Biochemist: How does this 82-residue minibinder sit on its target, a putative esterase from Bacillota?

Target: MNINPYQHHAKYYETDQMGIIHHSNYIRWFEEARIDFMNQIGLTYKTMEEEGIISPVLEINCKYLKMMYFDDIATIKLKISSYTGVRFTFEYEIYNQNKQLCTIGSSSHCFMNRKNRPISLKKLKPEFDELFKKLLAK

Starting design: GRRFFLAGRAVRALSPSARRIGPGELELRFRFEVLDADGRPTPLELTVTVRIPDPDPDNDADAIARSFFREYERIARFRRDR

The predicted pose of the binder on its target:
């Protein structure tokens, strides 16, 4: 399964007066990339919610390596770097239009039911479990 | 603390912190407790950790963390209110 990187065109409202992207926007860009990734694999957050599965974010790490500016085109690559059936981790890389690495990050997630109790996909949704196993990065 | 929305879940911010983790680098930590559908705290917490360059060791690290956190707050509220 081929996953296309998410692209974001940096907007003026994301910048300071000098045209530098505020660091907080990268967390939003991670979220947009996650949504796009889940859409591409056919496991949308809407589909998961309809099935009674909630996937909260537990931790986000972000390391800023290079500034990005208004009108830059960010390419956000992400992959699943771990999956246990109950938890999974994304890893992120953001490149500018010159293919320079600007930001790295990670986020950890779990699966829960609507009562906020942890669930295992293997038992409850084996088709989702198989999909995550196939997507686990090598 | 104020409410935010993260990954479709309501959260409440806890006190942010900062520390220097080497010459020219700060680690900022923003902690959030996850809320249920009724707005009550759950045992889940979210931590956002950001590492940024800050070459001047005399800068007020806590002020930097508060400034950075205000931007997160603004972004999260903007998404919720649309």
């Amino acid at each position: 399964m081929n996953i296309n990187p998410y692209q974001h065109h940096a907007k003026y409202y994301e910048t300071d007066q000098m045209g530098i992207i505020h660091h907080s926007n990268y967390i939003r860009w991670f979220e947009e990339a996650r949504i796009d990734f889940m859409n591409q694999i056919g496991l949308t957050y809407k589909t998961m919610e309809e099935e009674g599965i909630i996937s909260p974010v537990l931790e986000i790490n972000c390391k800023y390596l290079k500034m990005m500016y208004f009108d830059d085109i960010a390419t956000i690559k992400l992959k699943i770097s771990s999956y246990t059936g109950v938890r999974f981790t994304f890893e992120y890389e953001i490149y500018n239009q010159n293919k320079q690495l600007c930001t790295i990050g990670s986020s950890s997630h779990c699966f829960m039911n609507r009562k906020n109790r942890p669930i295992s996909l293997k038992k409850l949704k084996p088709e989702f479990d198989e999909l995550f196993k196939k997507l686990l990065a090598k | 603390g104020r409410r935010f929305f993260l990954a479709g879940r309501a959260v409440r911010a806890l006190s942010p912190s900062a520390r220097r983790i080497g010459p020219g680098e700060l680690e900022l930590r923003f902690r959030f407790e996850v809320l249920d559908a009724d707005g009550r705290p759950t045992p889940l917490e979210l931590t956002v950790t950001v590492r940024i360059p800050d070459p001047d060791p005399d800068n007020d690290a806590d002020a930097i963390a508060r400034s950075f956190f205000r931007e997160y707050e603004r972004i999260a509220r903007f998404r919720r209110d649309r």

Structural biologist: The structures and outcomes here are all computed, not measured. The binder's fifth strand pairs with a target strand, with Thr47, Thr49 and Arg51 making backbone hydrogen bonds to target Leu58, Ile60, Cys62 and Tyr64. Its helix lies against the target around His23 and Ser24, and its loop residue Ala7 reaches target Glu31. Each round is compared with the template, the best design so far, and replacements are kept only if they improve on it.

Biochemist: What does isoleucine 75 to alanine do?

Structural biologist: Ile75, on the helix, rests against target Ser24 and Asn25. The replacement is predicted to be neutral. Alanine only grazes target Asn25 and Arg28, which suggests that the lost packing matters little.

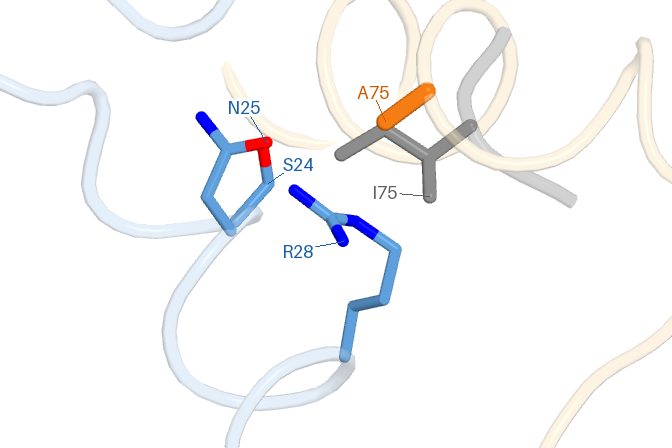
Isoleucine 75 (gray) to alanine (orange), with target Ser24, Asn25 and Arg28 (blue). In every panel, a dashed line is a polar contact in that particular model; the text goes by what most predictions agree on, which may be fewer bonds.

Biochemist: And isoleucine 52 to leucine?

Structural biologist: Ile52, on the pairing strand, contacts target His23. The variant comes out level with the template. Leucine brushes target Tyr64 instead, so the exact shape here seems unimportant.

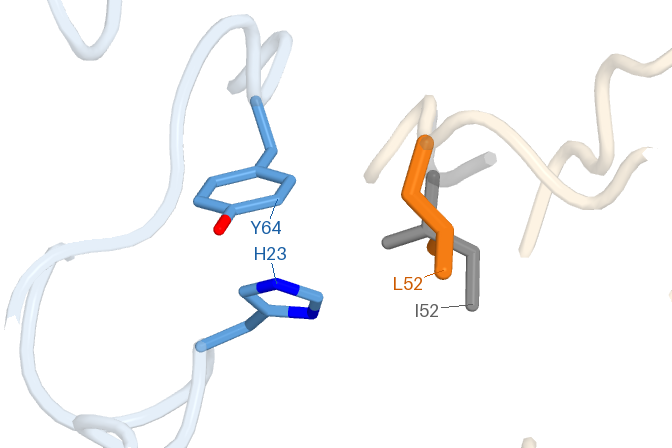
Isoleucine 52 to leucine, with target His23 and Tyr64.

Biochemist: What about valine 48 to phenylalanine with valine 50 to alanine?

Structural biologist: On that same strand, Val48 sits against target Ile27 and Ile60, while Val50 just reaches Cys62. The pair comes out behind in the prediction, with no reliable placement on the target. The ring may crowd the interface, or alanine may leave a gap.

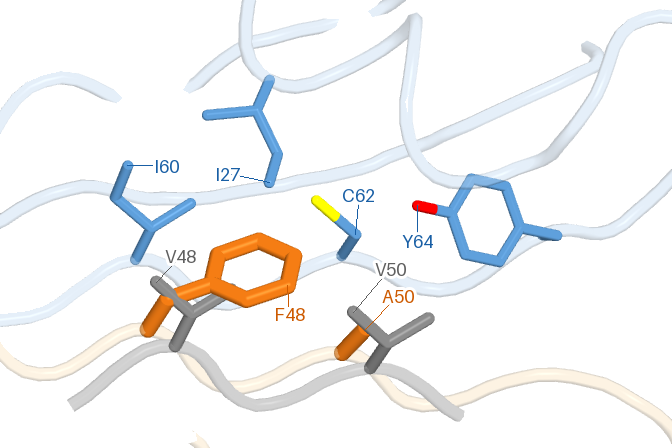
Valine 48 to phenylalanine and valine 50 to alanine, with target Ile27, Ile60, Cys62 and Tyr64.

Biochemist: And arginine 51 to proline?

Structural biologist: Arg51 bonds through its backbone to target Cys62 and Tyr64 and leans on Lys63. Proline is expected to hurt badly, and the binder's position becomes uncertain. Proline lacks an amide hydrogen and restricts the backbone, so it probably breaks the strand pairing.

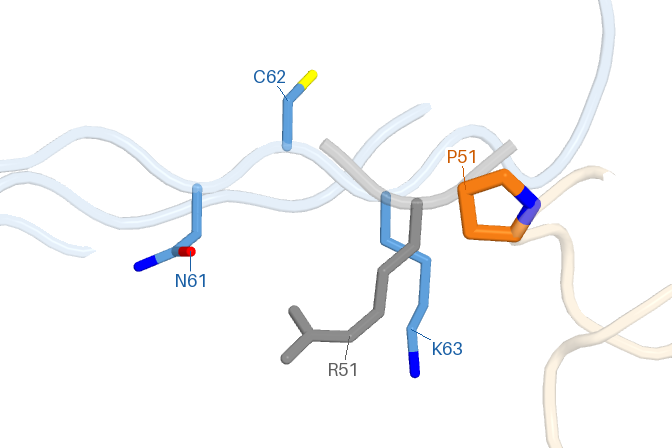
Arginine 51 to proline, with target Asn61, Cys62 and Lys63.

Biochemist: How does isoleucine 75 to tyrosine fare?

Structural biologist: Ile75 still meets target Ser24 and Asn25, and the prediction shows no real change. Tyrosine makes only a glancing contact with target Tyr13. With small and large residues both tolerated, this position appears to contribute little.

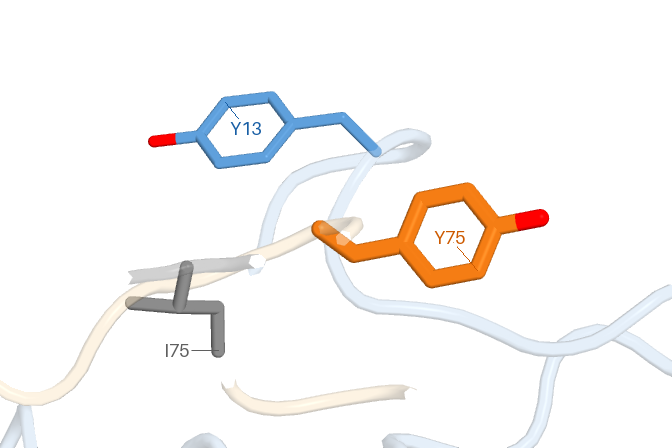
Isoleucine 75 to tyrosine near target Tyr13, with the old binder laid onto the new pose.

Biochemist: What of threonine 47 to tyrosine with valine 50 to arginine?

Structural biologist: Thr47 pairs with the backbone of target Leu58 and Ile60, and Val50 lightly touches Cys62. The combination is predicted to be strongly deleterious, and no dependable pose emerges. Burying arginine's charge could be costly, though the tyrosine may share the blame.

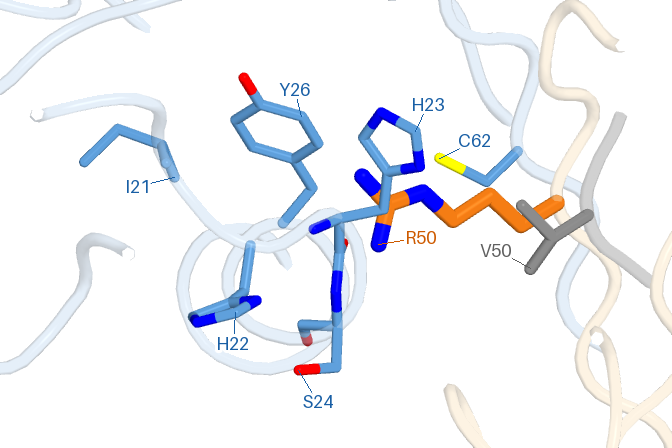
Valine 50 to arginine, laid onto the template's pose, near target His22, His23, Ser24 and Cys62.

Biochemist: And alanine 7 to leucine?

Structural biologist: Ala7 makes a backbone hydrogen bond to target Glu31 and touches Val57. Leucine comes out ahead in the prediction and enters the template. It lies against Glu31, while both old interactions go, as does binder Val48's contact with target Ile60. The larger side chain may cover more surface, but the contacts don't clearly explain the gain.

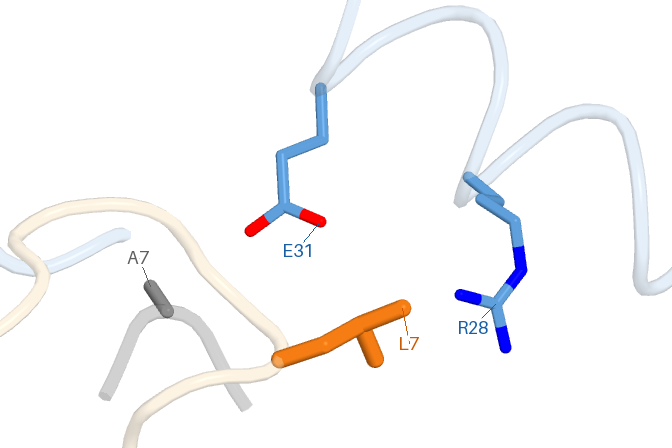
Alanine 7 to leucine near target Arg28 and Glu31, with the old binder laid onto the new pose.

Biochemist: What about phenylalanine 4 to serine with isoleucine 75 to tyrosine?

Structural biologist: Phe4, on the first strand, has no lasting target contact, and Ile75 now rests on target Ser24. Together the replacements are expected to hurt. Serine also stays clear of the target, and tyrosine skims Ser24 and Arg28. Since tyrosine alone is neutral in the starting design, losing Phe4 may weaken the binder's own fold.

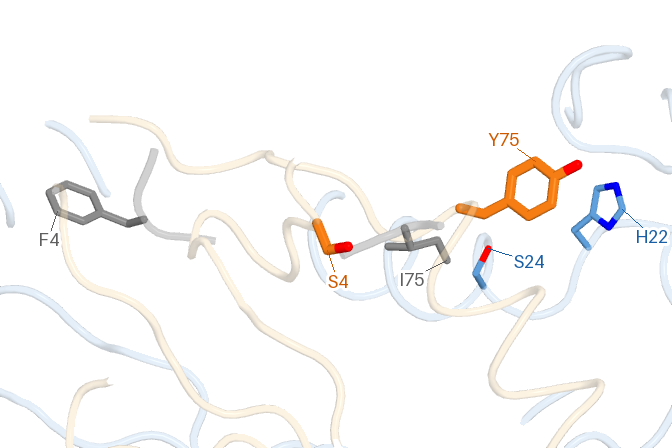
Isoleucine 75 to tyrosine and phenylalanine 4 to serine, with target His22 and Ser24 and the old binder laid onto the new pose.

Biochemist: What does arginine 51 to proline do in this template?

Structural biologist: Arg51 has the same bonds to target Cys62 and Tyr64 and contact with Lys63. The variant comes out far behind in the prediction. Again it cannot be placed reliably, consistent with disrupted strand pairing.

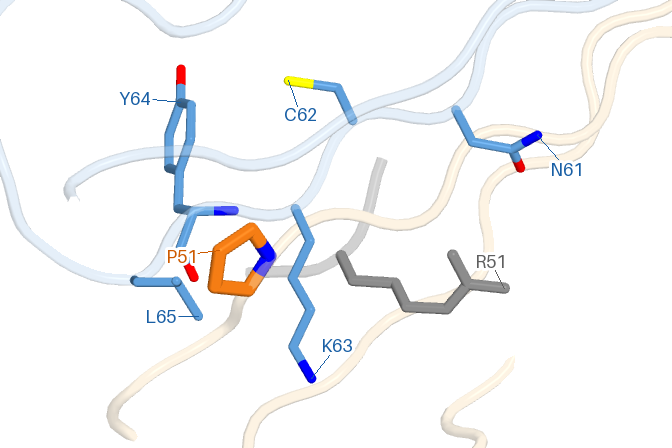
Arginine 51 to proline, laid onto the template's pose, with target Asn61 through Leu65.

Biochemist: And leucine 7 to alanine with phenylalanine 68 to histidine?

Structural biologist: Leu7 contacts target Glu31, and Phe68, on the helix, contacts His23. The pair is predicted to be beneficial and is carried forward. Ala7 has no steady partner, while His68 touches target His22 and His23 and hydrogen-bonds to His22. As the pose shifts, binder Phe5 gains a backbone bond to target Glu31, binder Arg79 loses its salt bridge there, and binder Val48 regains target Ile60. His68 is now the only difference from the start, so a ring that can hydrogen-bond probably suits this polar patch.

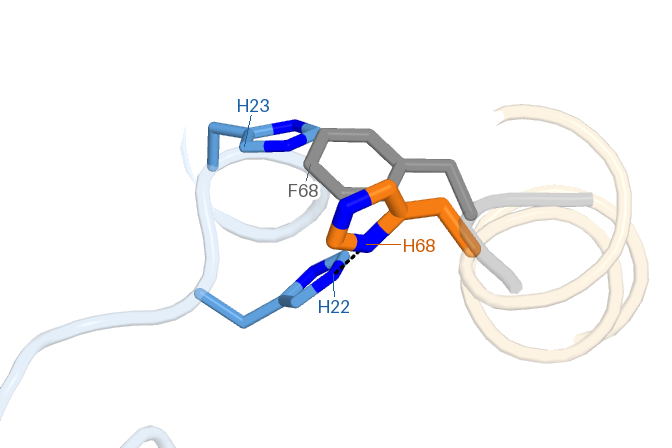
Phenylalanine 68 to histidine, with target His22 and His23.

Biochemist: How about alanine 7 to isoleucine with tyrosine 72 to phenylalanine?

Structural biologist: Ala7 is free of the target, while Tyr72, on the helix, lies against target His23, Ser24 and Ile27 and hydrogen-bonds to His23. This round comes out behind in the prediction. Ile7 touches target Glu31 and Val57 and takes over binder Phe5's backbone bond to Glu31, while Phe72 loses His23. Binder Ile52 and Pro53 lose their packing, and binder Arg79 nears the like charge of target Arg28. These costs may outweigh the loop's new contacts, but neither replacement is isolated.

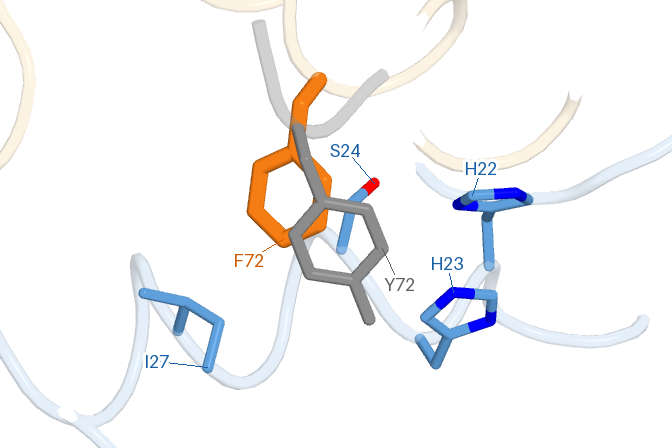
Tyrosine 72 to phenylalanine, with target His22, His23, Ser24 and Ile27.

Biochemist: And arginine 9 to glutamine?

Structural biologist: Arg9, on the second strand, hydrogen-bonds to target Asn116. Glutamine is expected to help, and it joins the template. It sits against target Val57 and bonds to its backbone. The pose shifts, so that binder Ala7 touches Val57 too, and the backbones of Ala7 and Gly8 bond to target Arg34 and Glu31, respectively. Binder Phe5, Ile52 and Pro53 lose contacts, but the shorter, neutral side chain seems to let the loop settle in.

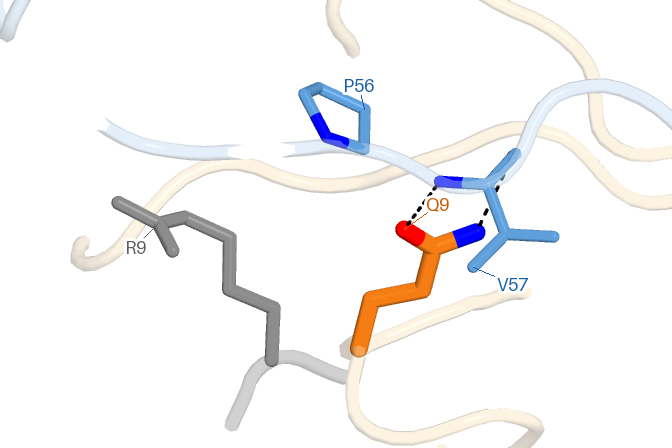
Arginine 9 to glutamine near target Pro56 and Val57, with the old binder laid onto the new pose.

Biochemist: What about valine 50 to leucine with tyrosine 72 to leucine?

Structural biologist: Val50 now meets target His23, and Tyr72 covers His22, His23 and Ser24, bonding to His23. The pair comes out ahead in the prediction, and both are kept. Leu50 reaches target Tyr64, and Leu72 retains Ser24. Binder Leu46, Ile52 and Pro53 pick up target Leu58, His23 and Tyr64, respectively, while binder Phe30 and Ile75 lose packing at the target histidines and His68 loses its bond to His22. Better seating of the strand may be the reason, though the credit can't be divided.

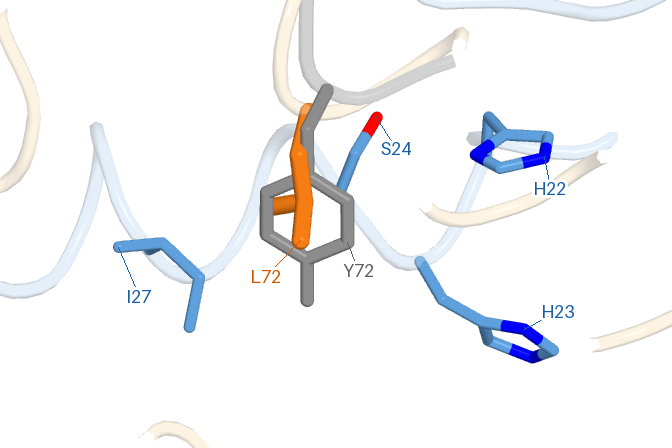
Tyrosine 72 to leucine, with target His22, His23, Ser24 and Ile27.

Biochemist: And leucine 50 to isoleucine?

Structural biologist: Leu50 lies against target Tyr64. The replacement is predicted to be deleterious. Isoleucine loses that contact and only brushes target Cys62. It is the same size but branches nearer the backbone, so shape and reach probably matter here.

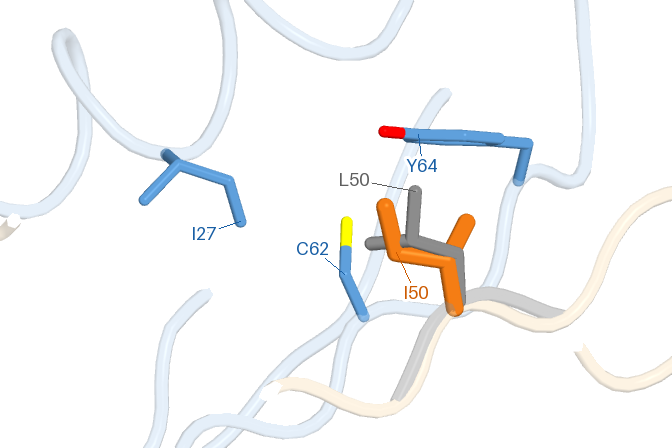
Leucine 50 to isoleucine, with target Ile27, Cys62 and Tyr64.

Biochemist: How do aspartate 36 to methionine and threonine 47 to methionine fare?

Structural biologist: Asp36, in a loop, grazes target Asn116, and Thr47 pairs with Leu58 and Ile60. The prediction is essentially unchanged, so the template stands. Both methionines keep those contacts, at position 47 presumably because the backbone does the work.

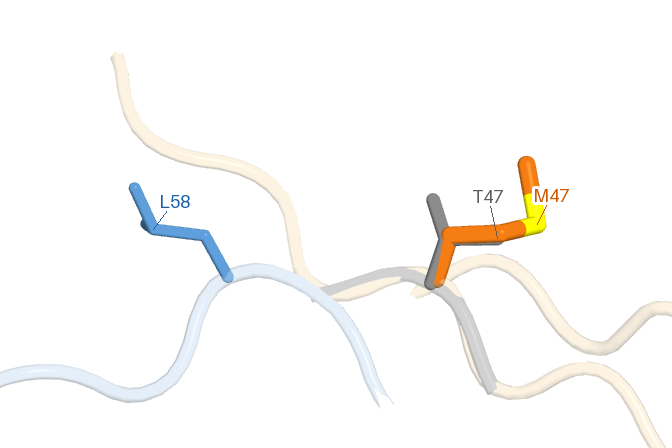
Threonine 47 to methionine, with target Leu58.

Biochemist: And arginine 51 to glutamine?

Structural biologist: Arg51 pairs with target Cys62 and Tyr64 and lies against Lys63, which is also positive. The replacement is predicted to be neutral. Glutamine keeps the bonds and packing without the charge, so any repulsion seems minor. Unlike proline, it preserves the backbone amide hydrogen.

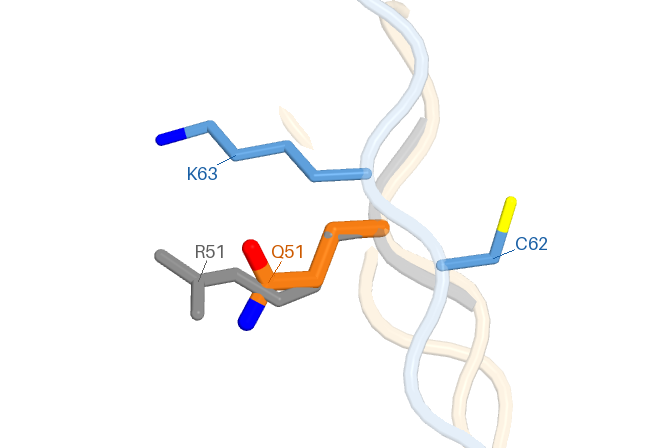
Arginine 51 to glutamine, with target Cys62 and Lys63.

Biochemist: What about leucine 6 to lysine with aspartate 36 to proline?

Structural biologist: Leu6, on the first strand, lightly touches target Ile27, as Asp36 does Asn116. The combination is expected to hurt. Pro36 rests on Asn116, but Lys6 finds no steady partner. Binder Ala7 and Gly8 let go of target Arg34, Val57 and Glu31, and binder Arg79 approaches the positive target Arg28. Either replacement might be dislodging that loop.

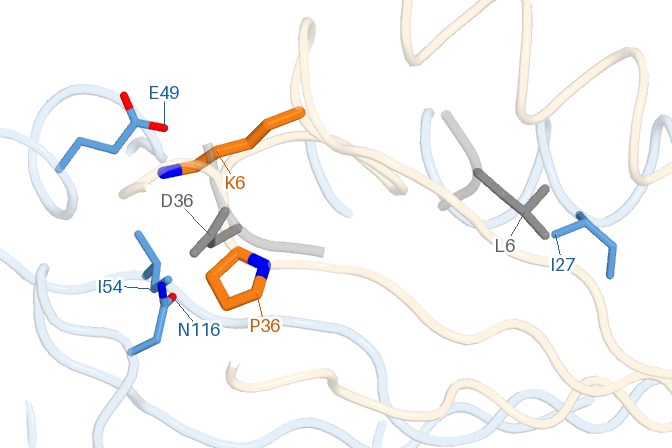
Aspartate 36 to proline and leucine 6 to lysine, with target Ile27, Glu49, Ile54 and Asn116.

Biochemist: Which design is best overall?

Structural biologist: The one carrying arginine 9 to glutamine, valine 50 to leucine, phenylalanine 68 to histidine and tyrosine 72 to leucine. It comes out far ahead of the start in the prediction, with a confidently modelled interface.

Final design: GRRFFLAGQAVRALSPSARRIGPGELELRFRFEVLDADGRPTPLELTVTLRIPDPDPDNDADAIARSHFRELERIARFRRDR

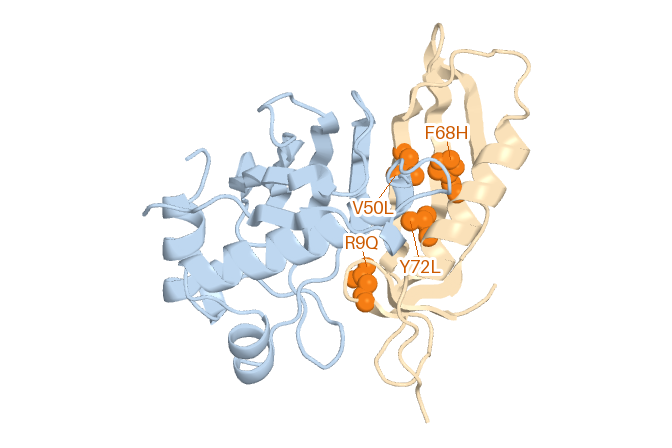
The final complex, with the target pale blue, the binder pale orange and side chains that differ from the start as orange spheres.

Biochemist: So what does this target want from a binder?

Structural biologist: The predictions favor an unbroken strand whose backbone at positions 47, 49 and 51 pairs with target Leu58 through Tyr64. Hydrophobic side chains at binder positions 44, 46, 48, 50, 52 and 53 support it, with leucine preferred to isoleucine at 50. They also favor histidine at 68, which in the final design touches target His22 and His23 and bonds to His23, and leucine at 72 when combined with Leu50. Glutamine is preferred at 9, against target Val57, with the neighboring loop backbone bonded to target Glu31 and Arg34. Binder position 75 is tolerant.

They disfavor proline at 51 and, on the weaker evidence of paired replacements, an aromatic ring at 47 or 48, alanine or arginine at 50, and polar residues in place of binder Phe4 or Leu6.